Researcher: One glutamine stands out on this target: it lies near the end of a helix, and several side chains of the starting binder gather around it. The target is a STAS/SEC14 domain-containing protein from Gammaproteobacteria, and the binder is a nanobody. These are the two sequences, each numbered straight along its chain rather than by an antibody scheme.
Target: MPRLGFAEYHLIEENIVHFITGEGAKLDIEQANTCLDVYRQLDRPLGILVDRSNAYSSSLEFIMMIAELKQIKALAVYVPNQRSAKVADSQKLFFPIPFQYFYEKDEAINWIKQHLD
Starting nanobody: QVQLQESGGGLEQPGGSLRLSCATSGVISNLLLAGWYRQAPGKQRELVATFISGPITLYADFVEGRFTISRDNAKNTVYLQMNGLRPEDTAVYYCHAKIYDENTDKKQEYWGQGTQVTVSS

Predicted starting complex, target first:
């Protein structure tokens, strides 16, 4: 698939956005605004699968902007290793919605489905 | 008023390729979405690929890298290059656009008439 910008967006079963960060991406306010624009245009409740297969960094501002979006009903983080899992676990504090990391994508998707109406 | 005209559908073998085109006419400003949906008999219409929020692309996960959306702004045309076709891709493919109408302060959606894609051995 062609890559545009800092990430790829894939739609799973119409209600789950698979967000795949590009290698070396830096996620800050501009990238958060892009994510919000994408999600808002889908105009329905969403689950988000954050794919952290590639190395990237995110600012606190990015995290907080995503966490404020009421449209997101659950956020799962696919992590390739324990270091990534620890980062995800530390970020959990900022999310008022169901938030969990997983080592397997299929488990993450099934977990998200449990939180979508 | 915006009008959408699809072309490029047809019959193809598994593993084959087709290129769908969607020509747009009318005043096109503040374009929010421009892309493709499909609907197989007895199933709900589902997203295949779309431009969203400008140049960003969103693909359905089932596309698995087989389809590529593109556009030629000079021709007001959006394309869907479909490679590695499977029988499961058999459906009517619809061009879709969502536009922000400044006069009404509302989003407007437009759909083409659909073009049939059939993949069979």
């Amino acid at each position: 698939m062609p890559r545009l910008g800092f990430a790829e967006y894939h739609l799973i079963e119409e209600n789950i956005v698979h967000f795949i960060t590009g290698e070396g991406a830096k996620l800050d306010i501009e990238q958060a605004n892009t994510c919000l624009d994408v999600y808002r245009q889908l105009d329905r409740p969403l689950g988000i699968l954050v794919d952290r297969s590639n190395a990237y960094s995110s600012s606190l501002e990015f995290i907080m902007m995503i966490a404020e979006l009421k449209q997101i009903k659950a956020l799962a983080v696919y992590v390739p290793n324990q270091r990534s899992a620890k980062v995800a676990d530390s970020q959990k504090l900022f999310f008022p919605i169901p938030f969990q990391y997983f080592y397997e994508k299929d488990e993450a998707i099934n977990w998200i489905k449990q939180h979508l109406d | 008023q915006v009008q959408l005209q699809e072309s490029g559908g047809g019959l193809e073998q598994p593993g084959g390729s087709l290129r769908l085109s969607c020509a747009t006419s009318g005043v096109i400003s503040n374009l929010l979405l421009a892309g493709w949906y499909r609907q197989a008999p007895g199933k709900q219409r589902e997203l295949v690929a779309t431009f969203i929020s400008g140049p960003i692309t969103l693909y359905a996960d089932f596309v698995e890298g087989r389809f590529t959306i593109s556009r030629d702004n000079a021709k007001n045309t959006v394309y869907l290059q479909m490679n590695g076709l499977r029988p499961e891709d058999t459906a009517v493919y619809y061009c879709h656009a969502k536009i922000y109408d400044e006069n009404t302060d509302k989003k407007q959606e437009y759909w083409g008439q659909g073009t049939q894609v059939t993949v069979s051995s």
Which residues form the site?

Modeller: The glutamine is Q41. In the modelled complex, the target offers a helix running from T34 to L42, a strand from Y9 to I12, and the loop residues E14 and D43. The binder's L32, L33 and I52 rest against Q41, while K98 reaches its backbone with a side-chain hydrogen bond. I56 and L58 cover the strand and helix, and Y59 and D61 pair with the strand backbone to backbone. Structures are computed here, and so is every verdict on whether a mutation strengthens, weakens or preserves binding; nothing is measured.

Researcher: Start in CDR1. How does L33M look for binding?

Modeller: Promising: binding is predicted to improve, and this mutant becomes the current lead. Both L33 and M33 sit against target Q41, so the contacts alone don't explain the gain. Methionine's longer, more flexible chain may simply suit that surface better.

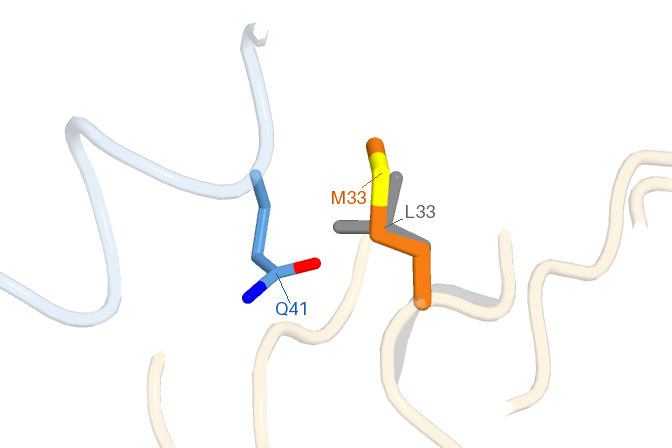
Close-up of L33M, with the old side chain in gray, the new one in orange and the target's Q41 in blue. Each close-up shows one of several predicted models, with close polar atoms joined by dashes; the discussion ignores those that don't recur across predictions.

Researcher: A basic question about CDR2: what do S53L, I56V and L58I together do to affinity for the target?

Modeller: They reduce it, by a large predicted margin, so the current lead stays. L53 gains contact with D37, V38 and Q41, where S53 only grazes D37. But V56 keeps Y9 while losing T34 and V38, I58 gives up H10 and L42, and L32 comes away from Q41. The smaller V56 probably fills the site less well, though the three mutations can't be separated.

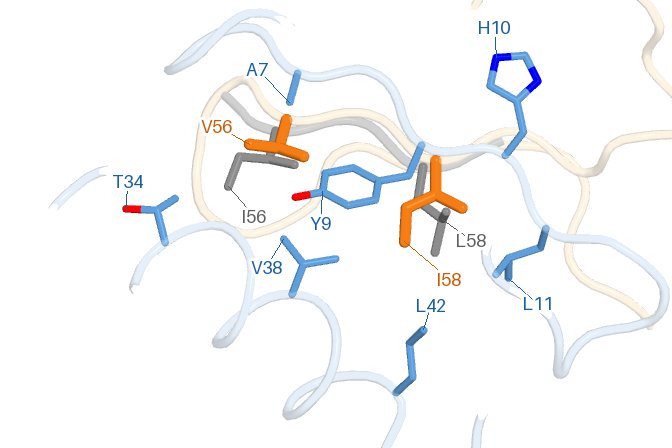
Close-up of I56V and L58I, with target residues including Y9, L11, V38 and L42.

Researcher: Suppose someone swapped in K107I, in CDR3. Would that be an upgrade for binding?

Modeller: No, a steep downgrade by prediction, and the lead is unchanged. K107 lightly touches target R40, Q41 and D43; with I107 the model finds no reliable placement. The likely cost is the positive charge near acidic D43, which isoleucine cannot supply.

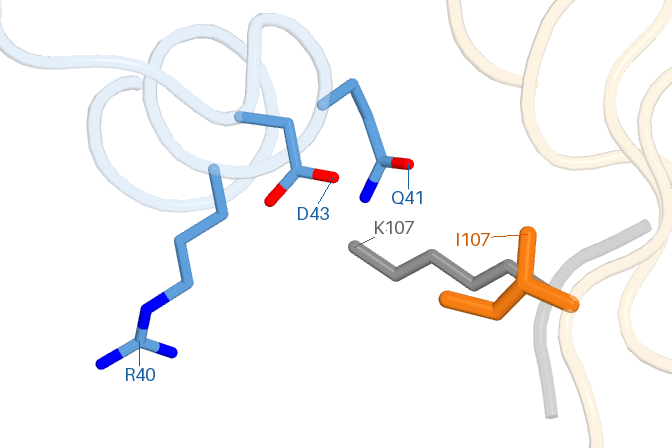
Close-up of K107I, with the variant laid onto the earlier design's pose and target residues R40, Q41 and D43 shown.

Researcher: How does the triple mutant M33P, S53V, K107R look?

Modeller: Poor; binding is predicted to deteriorate badly, and the lead holds. M33 rests on Q41, S53 brushes D37, and K107 skims R40, Q41 and D43, but the mutant has no dependable pose to compare. Proline's rigid backbone is a plausible culprit in CDR1. K107R does keep the positive charge, yet nothing here isolates its effect.

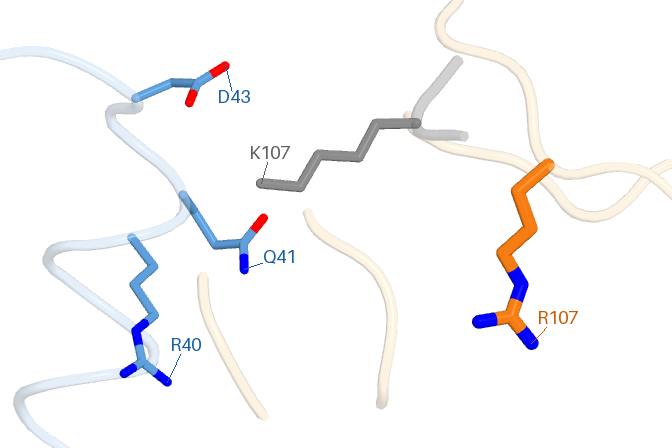
Close-up of K107R, with the variant laid onto the earlier design's pose and target residues R40, Q41 and D43 shown.

Researcher: And I56L, L58F and K98Y, spanning CDR2 and CDR3: what do they do to affinity?

Modeller: They lower it sharply, according to the prediction, so the lead stays. In the lead, I56 lies against Y9, T34 and V38, L58 covers Y9, H10, L11 and L42, and K98 bonds to Q41's backbone. The mutant's placement is too uncertain to say which contacts survive. Phenylalanine's extra bulk at 58 and the loss of lysine's amine at 98 are both reasonable suspects.

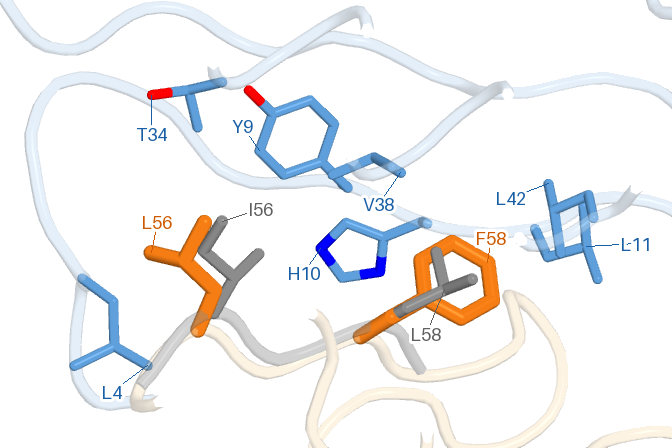
Close-up of I56L and L58F, with the variant laid onto the earlier design's pose and target residues including Y9, L11, T34 and V38 shown.

Researcher: Suppose L32E, I52N and L58V went in together. An upgrade?

Modeller: No, a large predicted downgrade; the lead is kept. L32 and I52 both meet Q41, I52 also meets V38, and L58 spans the strand and L42. No trustworthy pose emerges for the mutant. Two greasy side chains turn charged or polar and a third shrinks, which probably weakens the hydrophobic contact, with the blame shared.

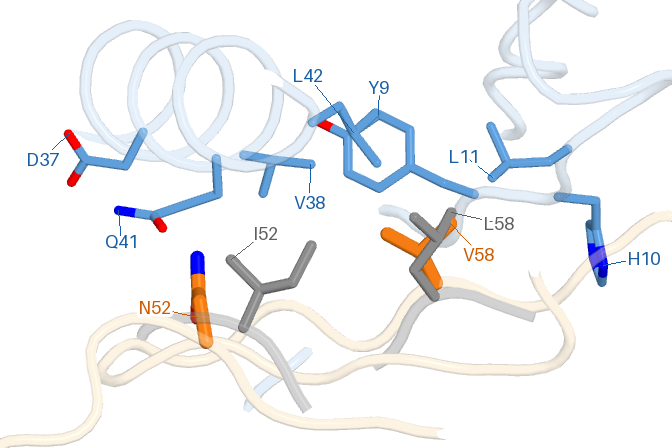
Close-up of I52N and L58V, with target residues including Y9, L11, V38 and Q41.

Researcher: How do L32V, P55V and T57N look for binding?

Modeller: Poor; binding is expected to worsen, though not drastically, and the lead stands. V32 still rests on Q41. V55 grazes M1 where P55 grazes L4, and N57 keeps its slight touch on Y9 but not on L4. Those changes are too small to explain the result with any certainty.

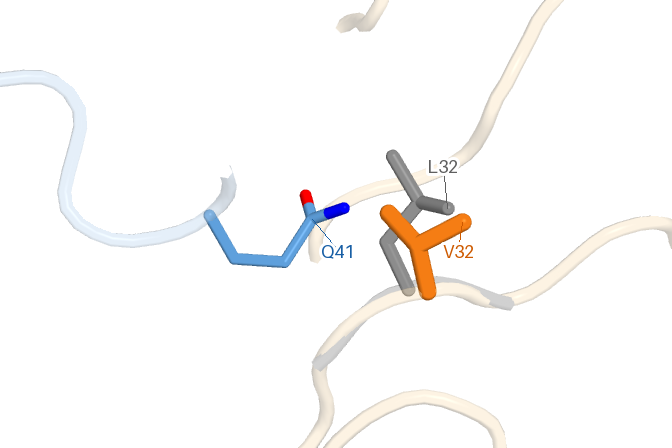
Close-up of L32V beside the target's Q41.

Researcher: What do L32Y, I56E and K98G do to affinity?

Modeller: They reduce it heavily in the prediction, leaving the lead in place. The lead's contacts from L32 to Q41, from I56 to Y9, T34 and V38, and from K98 to Q41's backbone have no reliable counterpart in the mutant. Glycine has no side chain to make K98's hydrogen bond, and E56 would put a charge beside V38. Either could hurt, and L32Y may add to it.

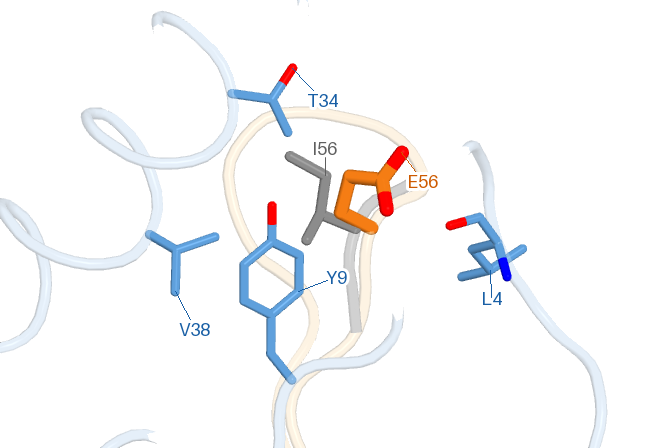
Close-up of I56E, with the variant laid onto the earlier design's pose and target residues L4, Y9, T34 and V38 shown.

Researcher: Would swapping in three aromatics, L32Y, P55Y and T57F, be an upgrade?

Modeller: No, a far weaker binder is predicted, and the lead remains. L32 rests on Q41, while P55 and T57 only skim the target, at L4 and at L4 and Y9. The mutant's pose can't be trusted. Three bulky rings may crowd the loops, but which one matters is unknown.

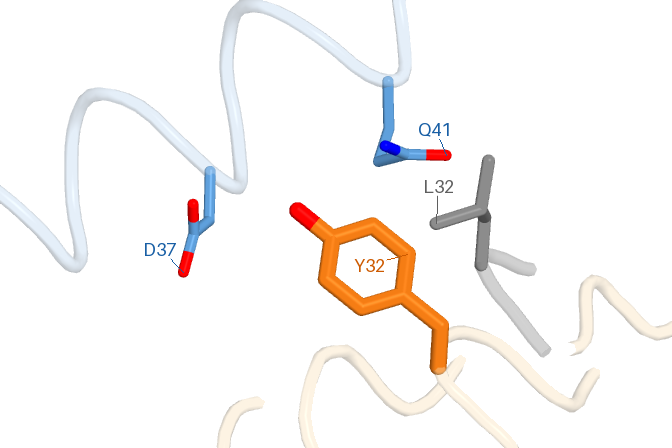
Close-up of L32Y, with target residues D37 and Q41.

Researcher: How does L32I look on its own?

Modeller: Unremarkable, with predicted binding about the same, so the lead is not replaced. I32 keeps the contact with Q41. Elsewhere, K107 gains a salt bridge with D43 while I56 loses its contact with T34. Isoleucine is as greasy as leucine and similar in size, which fits the near-tie.

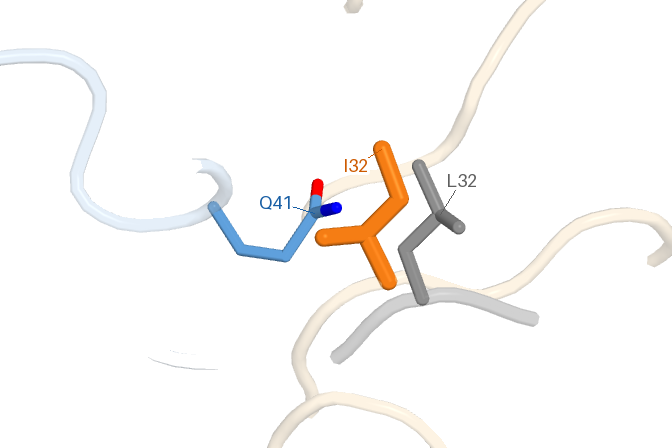
Close-up of L32I beside the target's Q41.

Researcher: And S53P in CDR2: what does it do to affinity?

Modeller: It cuts it severely, by prediction; the lead stays. S53 just reaches D37, and P53 just reaches T34 instead. So little contact changes that the contacts don't account for the size of the drop. Proline's stiff backbone may disturb the loop.

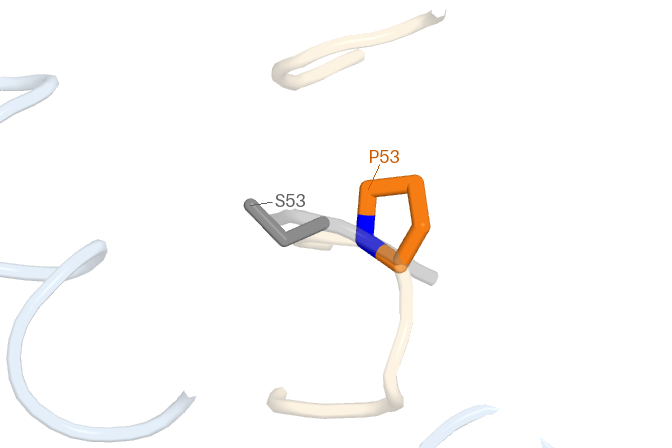
Close-up of S53P, with the old binder laid onto the new pose and no target residue close enough to be drawn.

Researcher: Suppose K98S is swapped in. Better?

Modeller: No, a large predicted downgrade, and the lead is unchanged. K98's side-chain hydrogen bond to Q41's backbone disappears, and S98 has no lasting contact with the target. Serine is probably too short to reach. Binder E46 also moves out of its unfavorable closeness to target E14, but that relief doesn't rescue the mutant.

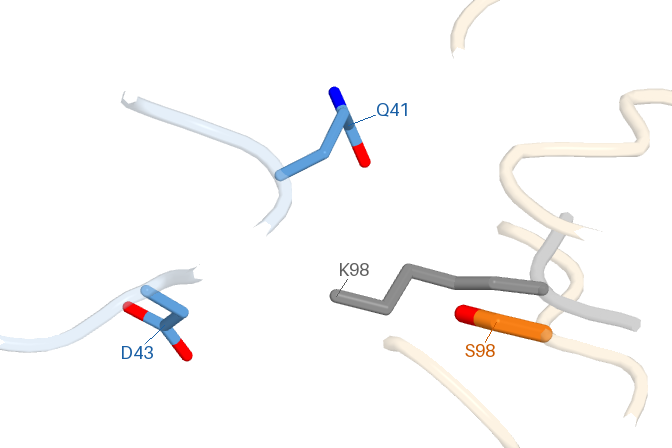
Close-up of K98S, with target residues Q41 and D43.

Researcher: How does the CDR2 set S53K, P55R, T57I look for binding?

Modeller: Promising: binding is predicted to improve, and this mutant, which also carries L33M, is the new current lead. K53 lies along D37 and forms a salt bridge with it, where S53 hardly touches it. R55 forms another with D37, in place of P55's faint contact with L4. I57 still brushes Y9 but leaves L4. Two positive charges meeting an acidic residue is the likeliest reason, though T57I comes with them and isn't tested apart.

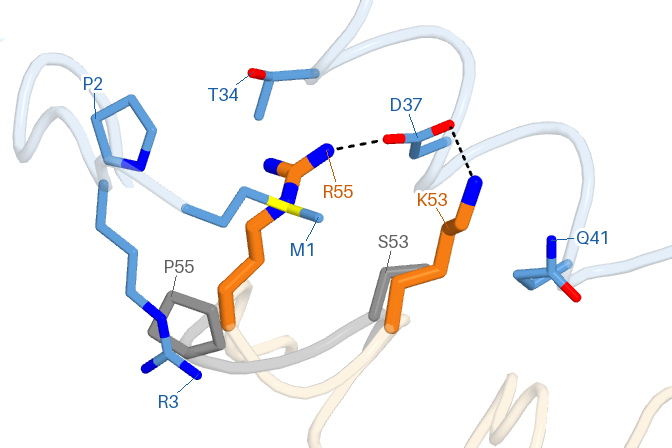
Close-up of S53K and P55R, with target residues including T34, D37 and Q41.

Researcher: Against that lead, what do G54E, L58I and K107R do to affinity?

Modeller: They reduce it, by a plain predicted margin, so the lead stays. Neither G54 nor E54 makes a lasting contact. I58 keeps Y9 and L42 and picks up V38, but drops H10 and L11. R107 touches only R40, where K107 also reaches Q41, and I52 loses V38. Isoleucine's different branching may fit less well at 58, but the effects are mixed.

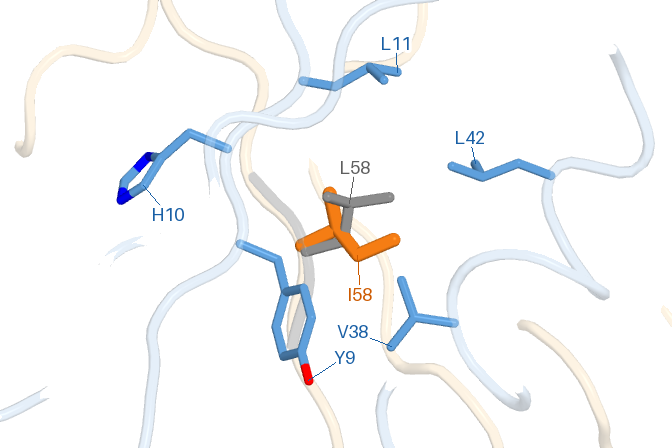
Close-up of L58I, with target residues including Y9, L11, V38 and L42.

Researcher: Would K53H, R55Y and I57E be an upgrade?

Modeller: No, a large predicted downgrade; the lead holds. The binder shifts on the target. H53 now meets Q100 and Y101, with a side-chain hydrogen bond to Y101's backbone, Y55 hydrogen-bonds to Q100, and E57 grazes Q114 instead of Y9. Both salt bridges to D37 vanish and L58 loses L42. The new polar contacts probably don't repay the lost charge pairing.

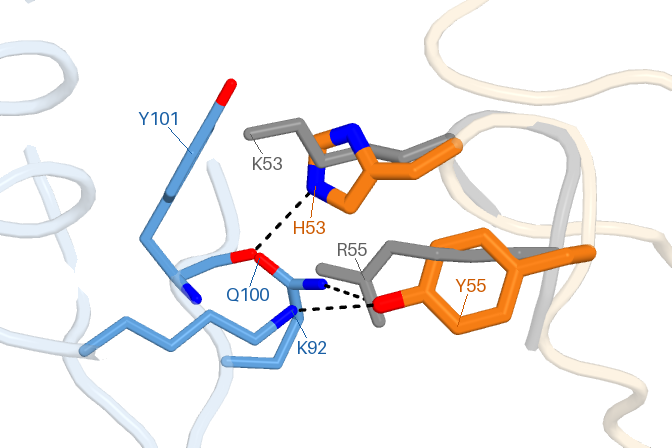
Close-up of K53H and R55Y, with the old binder laid onto the new pose and target residues K92, Q100 and Y101 shown.

Researcher: How do I52L, I56R and Y59W look?

Modeller: Poor; predicted binding falls steeply, and the lead stays. I52 covers V38 and Q41, I56 covers Y9, T34 and V38, and Y59 pairs through its backbone with Y9 and L11. None of this can be followed into the mutant, whose pose is unreliable. A charged arginine beside V38 is a likely problem, but not a proven one.

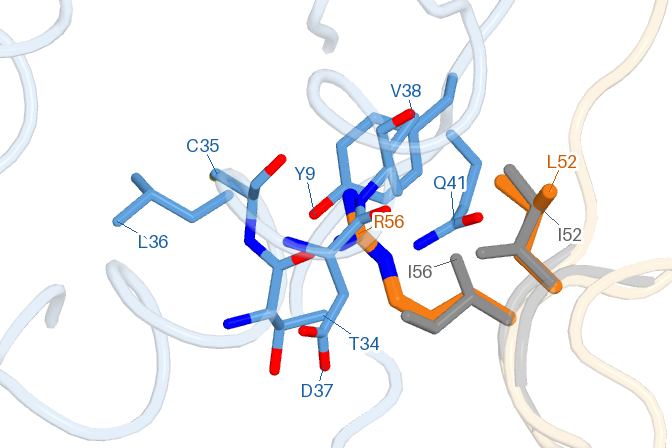
Close-up of I52L and I56R, with the variant laid onto the earlier design's pose and target residues including Y9, T34, V38 and Q41 shown.

Researcher: What do L32I, F51Q and L58R do to affinity?

Modeller: They lower it greatly, the prediction says, and the lead is kept. L32 sits on Q41 and L58 on Y9, H10, L11 and L42, while F51 has no steady target contact. The mutant gives no firm pose. L32I is neutral alone in the earlier lead, so suspicion falls on the other two, perhaps on arginine's charge replacing a greasy side chain at 58.

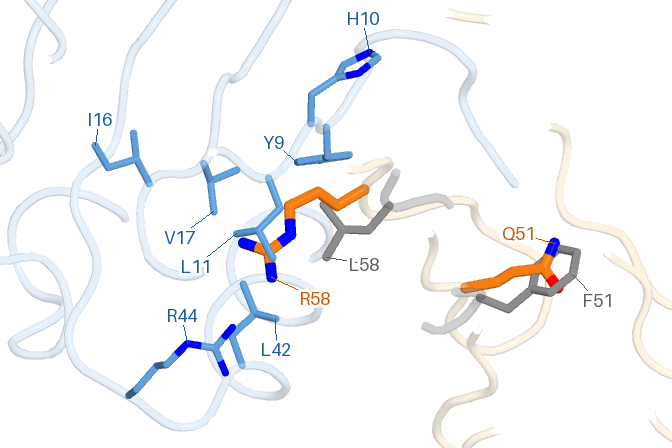
Close-up of F51Q and L58R, with the variant laid onto the earlier design's pose and target residues including Y9, L11 and L42 shown.

Researcher: Suppose I52W, K53H and K98N are swapped in. An upgrade?

Modeller: No, a far weaker binder is predicted, so the lead remains. At stake are I52's contacts with V38 and Q41, K53's salt bridge with D37 and K98's bond to Q41's backbone, and no credible pose shows them kept. Asparagine is shorter than lysine and uncharged, so it may fail to reach, but the mutations act together.

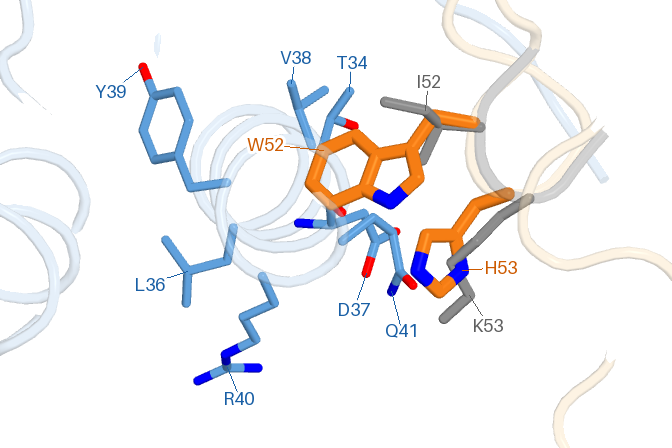
Close-up of I52W and K53H, with the variant laid onto the earlier design's pose and target residues including D37, V38 and Q41 shown.

Researcher: How does the mutant L32G, K53G, L58I look?

Modeller: Poor; binding is predicted to collapse relative to the lead, which stays. G32 barely meets Q41, and G53 loses D37 altogether. I58 trades H10 and L11 for V38, and Y59 gains M1. Removing two side chains probably costs more than those gains return.

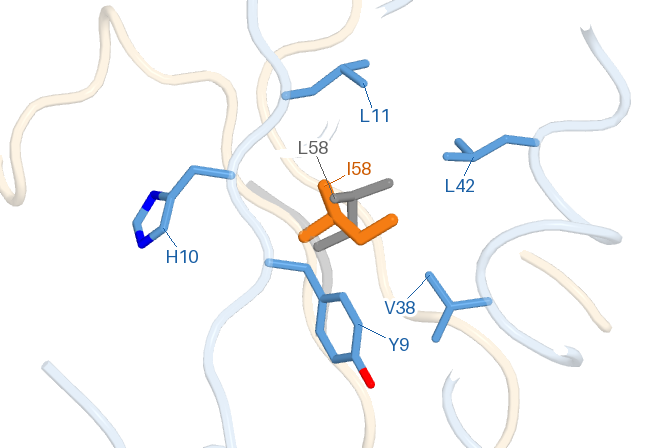
Close-up of L58I, with target residues including Y9, L11, V38 and L42.

Researcher: Which design is best overall, then?

Modeller: The one carrying L33M, S53K, P55R and T57I, predicted to bind far better than the start.
Best design: QVQLQESGGGLEQPGGSLRLSCATSGVISNLLMAGWYRQAPGKQRELVATFIKGRIILYADFVEGRFTISRDNAKNTVYLQMNGLRPEDTAVYYCHAKIYDENTDKKQEYWGQGTQVTVSS

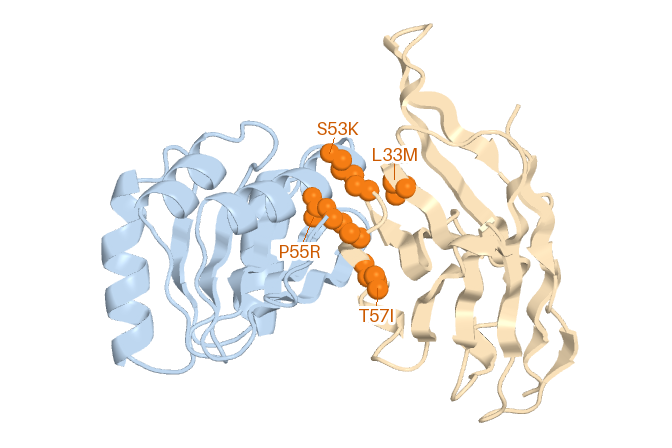
The whole final complex, with the target in pale blue, the binder in pale orange and the side chains that differ from the start as orange spheres.

Researcher: What does this target want from a binder?

Modeller: The predictions favor a greasy patch framed by positive charge. At 98, keep lysine: serine alone is costly, and tyrosine, glycine and asparagine all appear in losing sets. At 107, keep lysine too: isoleucine alone is costly, while arginine appears only in losing sets and remains unresolved.

Facing D37, lysine at 53 and arginine at 55 look favorable as a pair, with T57I sharing the credit. Avoid proline at 53.

Toward Q41, methionine suits 33, and 32 accepts leucine or isoleucine. Glutamate, tyrosine and glycine at 32 occur only in losing sets.

At 52, 56 and 58, the safest choice is to keep isoleucine, isoleucine and leucine, which cover the helix and strand. Every replacement tried there loses, including greasy ones, but always in company, so no single swap is condemned. The strand pairing by Y59 and D61 runs through the backbone and is worth preserving. One weakness remains untested: binder E46 still sits close to target E14, like charge against like.